Point mutations in a minibinder against a CopG family ribbon-helix-helix protein

The target is a ribbon-helix-helix protein of the CopG family.

Target sequence: MQKQKEISELVSARLSPKELEEIEKLVEEGFYMNTADFVRMSVREKLESIKVISVRDVSKEKAKKEVIEYLRNNKRTYPSDIADALQLDFDIILDIIKELAKEGRIK

Starting binder sequence: MTPAEKALAKLADKQLAEMDKLILEARRQVYEATKTSPEAYRRAERKYKHLRMIKLIRERQLARGRATEEVLNVLFGEFIEVVEQN

Co-folded model of the target and the binder:
């Protein structure tokens, strides 16, 4: 188990009794290690979701170059992983994937 | 809103609720995998993140009116793999 780093910060928030009860049920049912685990994962997941929503406005030509470079380093991947990593609109990713498949470069 | 658009919205809401159940179960598998091996943990965590990303992307496409059948089929489909050429 990795020890906590000295540079981490403590942040606290007050939860309602109902919220805490629901979290404790999830811990008991084996979804999370403890209440702190739930909170840390929830914060990470919220920050990740904000990144997915914040897609970049880039040309398809530039996006295609970025996807090709991503695939050099990630030879087997889901299209959703490309969207997450590059913050690209899924419509553009779909077009690029179809082009690469037609060119015989992916399957 | 047309009746067809209302029906699609209801179907989309039902699909999202089902995704929540799958994500929660995948979360359970992540925690169980911490008791098994680092490899099992990485596999379970990747599946959990994958399901979460599918849900988030689908929600965005629905909100933009772009959740076409083709988009959803690719989004929920298999991984893609690079083809090596001589």
């Amino acid at each position: 188990m990795q020890k906590q780093k000295e540079i981490s910060e403590l942040v606290s928030a007050r939860l309602s009794p109902k919220e805490l009860e629901e979290i404790e049920k999830l811990v008991e049912e084996g979804f999370y290690m403890n209440t702190a685990d739930f909170v840390r994962m929830s914060v990470r997941e919220k920050l990740e979701s904000i990144k997915v929503i914040s897609v970049r406005d880039v040309s398809k030509e530039k996006a295609k170059k970025e996807v090709i470079e991503y695939l050099r380093n990630n030879k087997r991947t889901y299209p959703s992983d490309i969207a997450d990593a590059l913050q690209l609109d899924f419509d553009i990713i779909l077009d690029i994937i179809k082009e690469l498949a037609k060119e015989g470069r992916i399957k | 809103m047309t009746p067809a658009e209302k029906a699609l919205a209801k179907l989309a809401d039902k699909q999202l609720a089902e995704m929540d159940k799958l994500i929660l179960e995948a979360r359970r598998q992540v925690y169980e995998a911490t008791k098994t091996s680092p490899e099992a943990y990485r596999r379970a965590e990747r599946k959990y993140k994958h399901l979460r990303m599918i849900k988030l992307i689908r929600e965005r496409q629905l909100a933009r009116g772009r959740a076409t059948e083709e988009v959803l089929n690719v989004l929920f489909g298999e991984f893609i793999e690079v083809v090596e050429q001589n």

All structures and binding changes described here are computed predictions, and none has been checked by measurement.

1. Binder R58, in helix 2, has no lasting contact with the target. How does R58V change affinity for the target? Prediction: It probably raises it. V58 makes no lasting contact either, although binder M53 now rests against target S80. Any benefit seems indirect, and the contacts do not establish its cause. This variant becomes the parent, the best design so far and the one on which the next mutations are made.

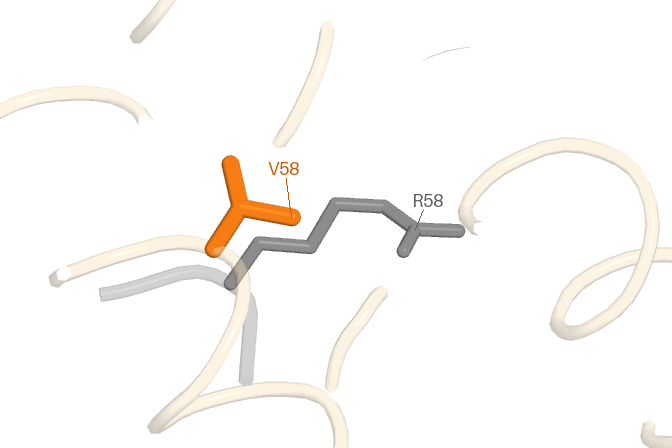
R58V, with no target residue near enough to draw; close-ups show the old side chain in gray, the new one in orange and any target residues in blue. Throughout, dashed lines are the polar contacts of just the one model drawn; some don't hold up in repeat predictions, and the text doesn't count them.

2. Binder loop residue R66 forms a salt bridge with target D91, while binder E70, in helix 3, lies against target L94 and pairs with target K98. Will the target be bound less tightly after R66H and E70W? Prediction: Yes, much less tightly. No reliable bound arrangement emerges, so there are no new contacts to read. Removing two charge pairs at once is a plausible cause, but their shares cannot be separated. The parent stays.

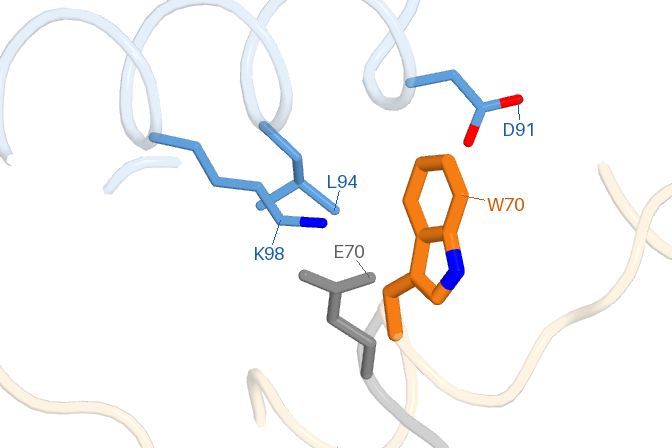
E70W with target D91, L94 and K98.

3. In binder helix 3, V74 touches target P79, F90 and L94, and F79 lies along target R76, T77 and Y78. Do V74F and F79M reduce the binder's affinity for the target? Prediction: No, they leave it about as it is. Both new residues keep the old partners, and binder F74 also reaches target I97. Binder I80 trades target T77 for I106. These sites appear to accept other hydrophobic shapes without a net gain, and neither mutation is kept.

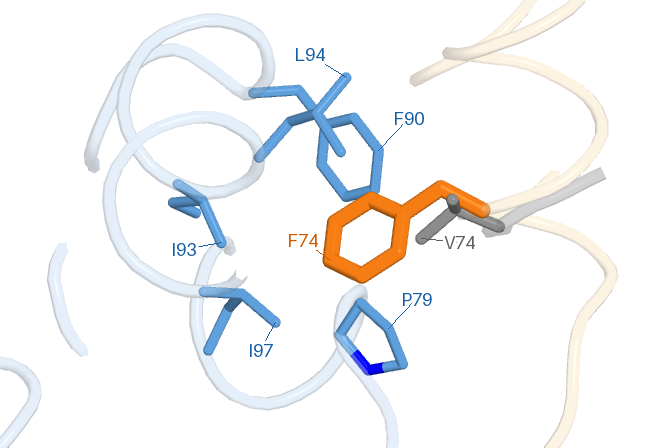
V74F with target P79, F90, I93, L94 and I97.

4. In binder helix 2, R60 grazes target V52, I53 and V55, and R64 forms salt bridges with target D89 and D91. What happens to binding in the R60H, R64I variant? Prediction: It likely goes down sharply. H60 sits against target I53, but I64 has no lasting partner. Contacts shift elsewhere too: binder R46 gains a salt bridge with target D81, while binder V71 leaves target F90. Losing a positive charge beside two aspartates may explain the drop, though R60H could contribute. Both mutations are discarded.

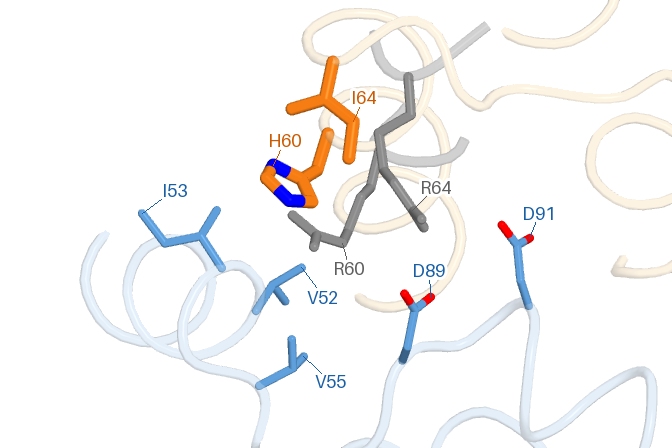
R60H and R64I with target V52, I53, V55, D89 and D91.

5. In binder helix 2, Y48 hydrogen-bonds to target E45, and H50 touches target Y78 and hydrogen-bonds to target S80. How do Y48H and H50Q change affinity for the target? Prediction: They probably raise it. H48 only brushes target E45, and Q50 hydrogen-bonds to target D81. The binder shifts, adding hydrogen bonds from its R60 to the backbone of target L88 and from its Q61 to target D89, while its R64 loses target D91. The new seating may account for the gain. Both mutations join the parent, with the credit undivided.

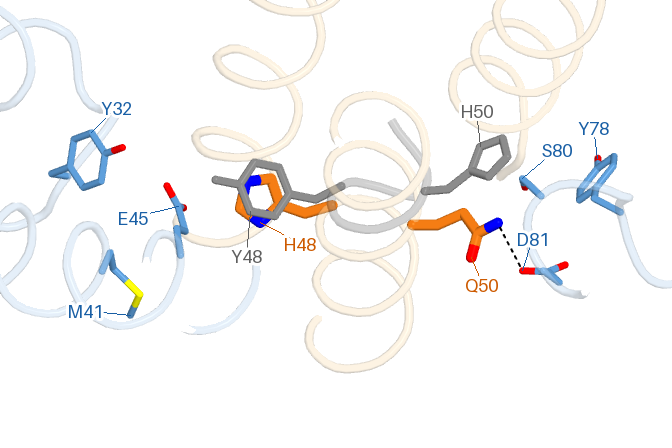
H50Q and Y48H with target Y32, M41, E45, Y78, S80 and D81.

6. Binder L56, in helix 2, touches target S49. Binder E78, in helix 3, rests on target Y78 and hydrogen-bonds to both the side chain and backbone of target S80. Will the target be bound less tightly after L56F and E78M? Prediction: Yes, far less tightly. F56 spreads over target E48, S49 and V52, and M78 meets target P79, S80 and F90. The hydrogen bonds to S80 vanish, as does the one from binder Q50 to target D81. Added nonpolar contact apparently cannot replace these bonds, though the bulk of F56 may also matter. The parent is unchanged.

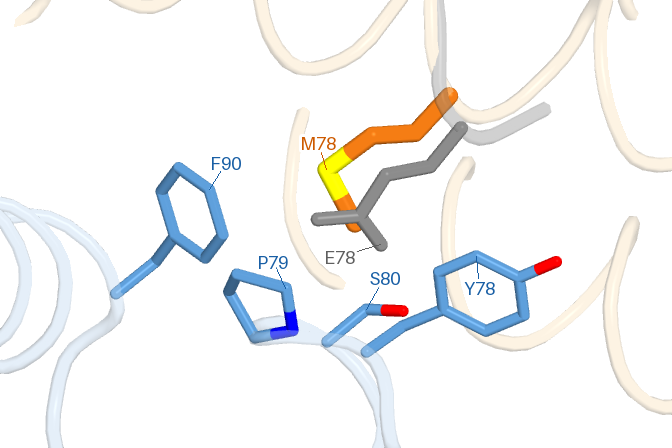
E78M with target Y78, P79, S80 and F90.

7. Binder L56, which lies against target S49, now changes alone. Does L56H reduce the binder's affinity for the target? Prediction: No, it leaves it roughly as is. H56 keeps the contact with S49 and adds a hydrogen bond to target E48. That bond may only repay the cost of taking polar groups out of water. The parent keeps L56.

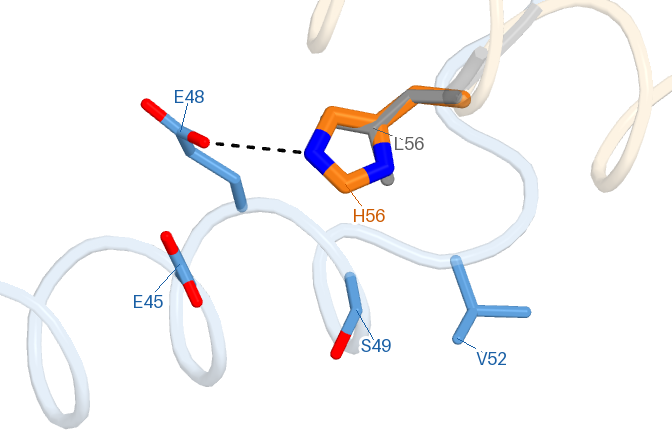
L56H with target E45, E48, S49 and V52.

8. Binder R27, in helix 1, touches target Y32 and M41 and forms a salt bridge with target D37. Binder Q61, in helix 2, hydrogen-bonds to target D89 and touches target F90. What happens to binding in the R27I, Q61R variant? Prediction: It likely falls steeply. The binder can no longer be placed on the target with confidence, so contacts cannot explain the result. A branched nonpolar residue may suit position 27 poorly, or arginine may not fit where glutamine did. Neither is carried forward.

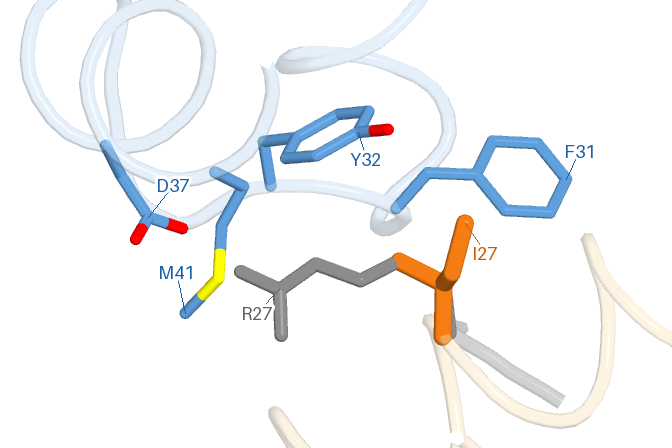
R27I with target F31, Y32, D37 and M41.

9. Binder Y41, in helix 2, has no persistent partner on the target. How does Y41F change affinity for the target? Prediction: It probably leaves it unchanged. F41 is equally uninvolved, so the lost hydroxyl presumably did little for the interface. The parent retains Y41.

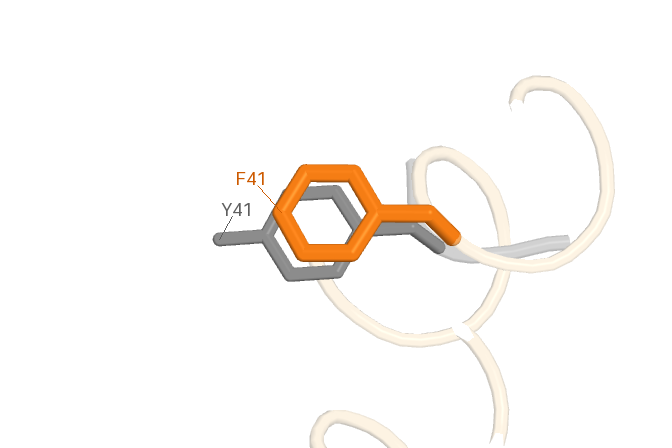
Y41F, with no target residue close enough to show.

10. Binder E25, in helix 1, skims target F31, and binder V71, in helix 3, sits against target F90 and D91. Will the target be bound less tightly after E25Y and V71A? Prediction: Yes, less tightly. Y25 still only skims F31, while A71 keeps F90 but no longer reaches D91. Binder Q61 also loses target D89, and binder R64 loses target V55. The smaller alanine may loosen the fit around F90, although it is not tested alone. Both mutations are dropped.

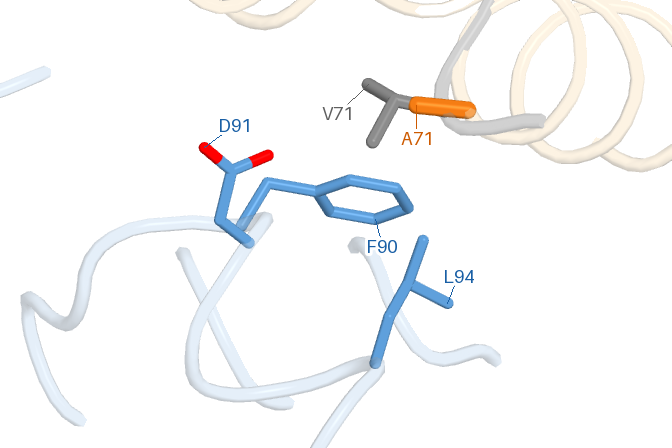
V71A with target F90, D91 and L94.

11. Binder E81, in helix 3, lies against target Y78 and hydrogen-bonds to it. Does E81K reduce the binder's affinity for the target? Prediction: No, it leaves it about the same. K81 still touches Y78 but lacks the hydrogen bond, and binder Q61 switches its own bond from target D89 to D91. Tolerance of a charge reversal suggests that neither the negative charge nor the bond at position 81 is essential. The parent stays.

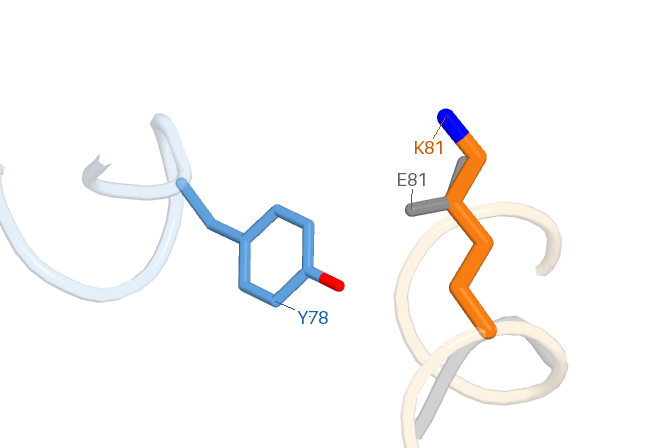
E81K with target Y78.

12. Binder Q50 hydrogen-bonds to target D81, and binder E81 to target Y78. What happens to binding in the Q50F, E81D variant? Prediction: It likely stays put. F50 lies against target Y78 and D81, and the binder's shorter aspartate preserves the bond to Y78. Aromatic contact may make up for the hydrogen bond lost at position 50. Neither mutation is adopted.

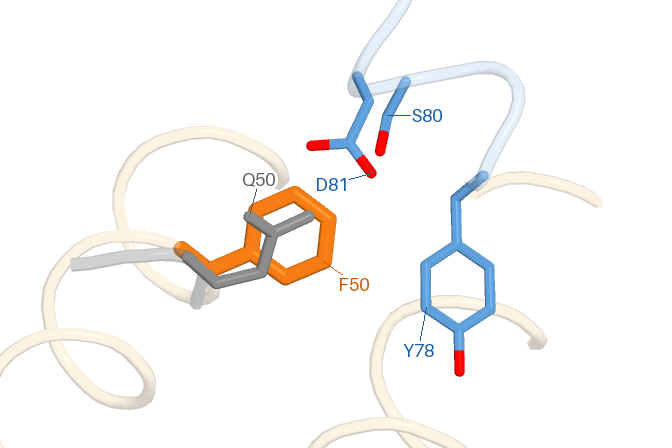
Q50F with target Y78, S80 and D81.

13. Binder L56 touches target S49, while binder R64 rests on target V55 and forms a salt bridge with target D89. How do L56M and R64L change affinity for the target? Prediction: They probably lower it. M56 keeps S49, but L64 makes no lasting contact. Binder R60 loses its bond to the backbone of target L88, and binder Q61 moves from target D89 to D91. As in step 4, a nonpolar replacement for R64 is the likelier cause, though neither step isolates it. The parent is retained.

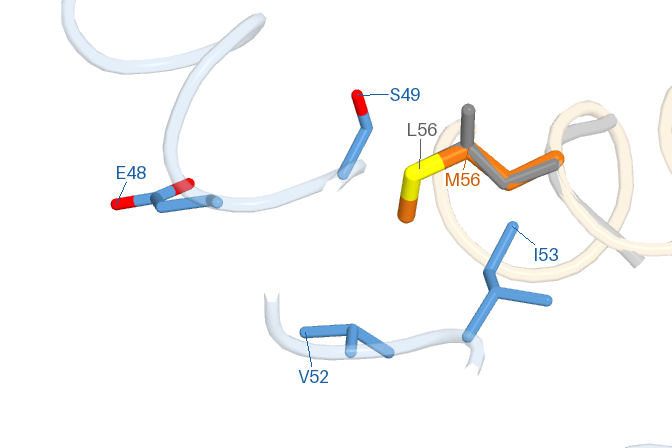
L56M with target E48, S49, V52 and I53.

14. Binder L75, in helix 3, rests against target F90. Will the target be bound less tightly after L75I? Prediction: Yes, much less tightly. I75 still touches F90, but the binder shifts. Its Q50, M53 and R60 lose contacts with target D81, S80 and V55 respectively, despite gains elsewhere such as a salt bridge from binder K49 to target D84. Isoleucine branches closer to the backbone than leucine, which may change how the helix seats. L75 stays.

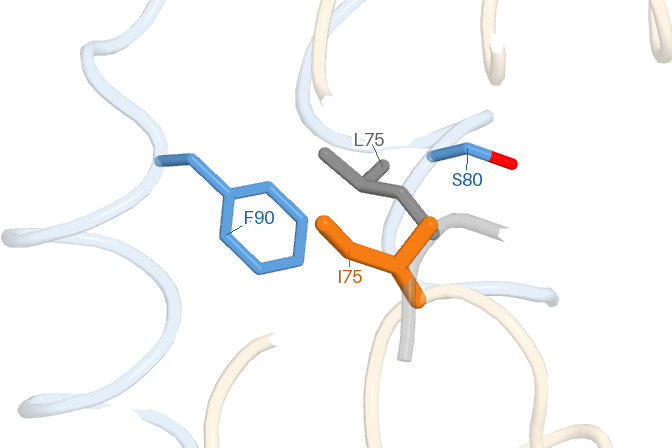
L75I with target S80 and F90.

15. Binder R27 touches target Y32 and M41 and pairs with target D37, and binder L56 touches target S49. Do R27S and L56N reduce the binder's affinity for the target? Prediction: No, they raise it. S27 gives up the salt bridge, keeps Y32 and hydrogen-bonds to the backbone of target F31. N56 only grazes target E48, S49 and V52. Binder Y31 gains contact with target Y32, and binder H48 with target M41. A small polar residue at 27 may let its neighbours settle closer, but either mutation could supply the gain. Both enter the parent.

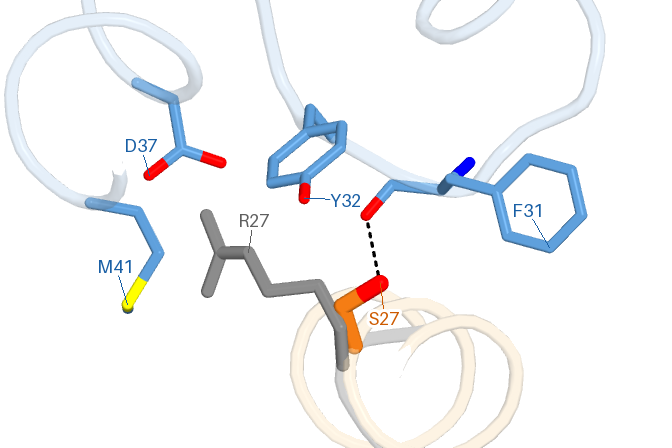
R27S with target F31, Y32, D37 and M41.

16. Binder Y31, in helix 1, covers target G30, Y32 and M33, and binder R66 forms salt bridges with target D89 and D91. What happens to binding in the Y31D, R66N variant? Prediction: It likely goes down a great deal. Binder D31 hydrogen-bonds to the backbone of target Y32, but lacks the ring's contacts and puts a negative charge near target D37. N66 makes a hydrogen bond to D89 in place of the salt bridges. Repulsion, lost packing and lost charge pairing could all contribute. Neither mutation is kept.

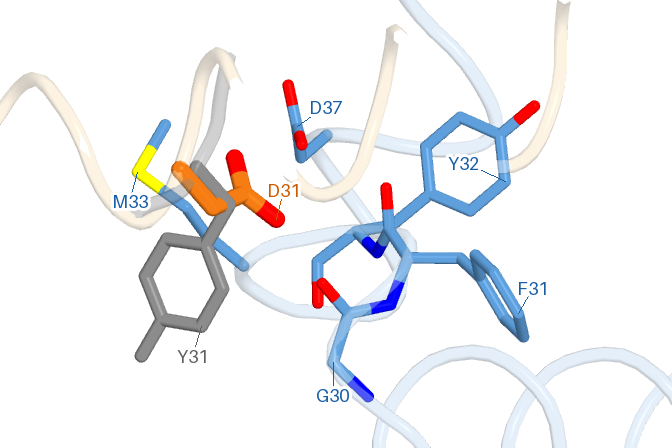
Y31D with target G30, F31, Y32, M33 and D37.

The best design overall is the parent from step 15. It carries R27S, Y48H, H50Q, L56N and R58V, has a confidently modelled interface, and is predicted to bind far better than the starting design.

Final binder sequence: MTPAEKALAKLADKQLAEMDKLILEASRQVYEATKTSPEAYRRAERKHKQLRMIKNIVERQLARGRATEEVLNVLFGEFIEVVEQN

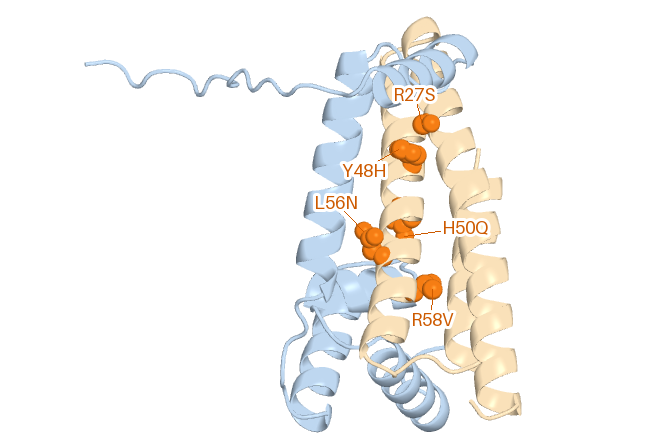
The final complex, with the target in pale blue, the binder in pale orange and the side chains that differ from the start as orange spheres.

The predictions favor a binder that surrounds target F90 with hydrophobic side chains, here I57, V71, V74 and L75. Shape matters at binder position 75, where leucine is strongly preferred to isoleucine, whereas position 74 appears to accept a ring. Beside this patch, target D89 and D91 are best met by arginines at binder positions 64 and 66, with binder Q61 adding a hydrogen bond. The favored design also keeps binder E70 paired with target K98 and binder E78 bonded to target S80.

Along the target loop from G30 to M33, the predictions favor an aromatic residue at binder position 31 and a small polar one at 27. They also favor valine over arginine at binder position 58, away from direct contact, and H48 together with Q50. Binder positions 41, 50, 56 and 81 tolerate some variation.

The changes to avoid, by these predictions, are removing positive charge near target D89 and D91, placing an acid near target D37, trading the hydrogen bonds to target S80 for nonpolar contact, and shrinking binder V71 or rebranching binder L75. Of these, only the L75 warning rests on a lone mutation; the others are inferred from pairs.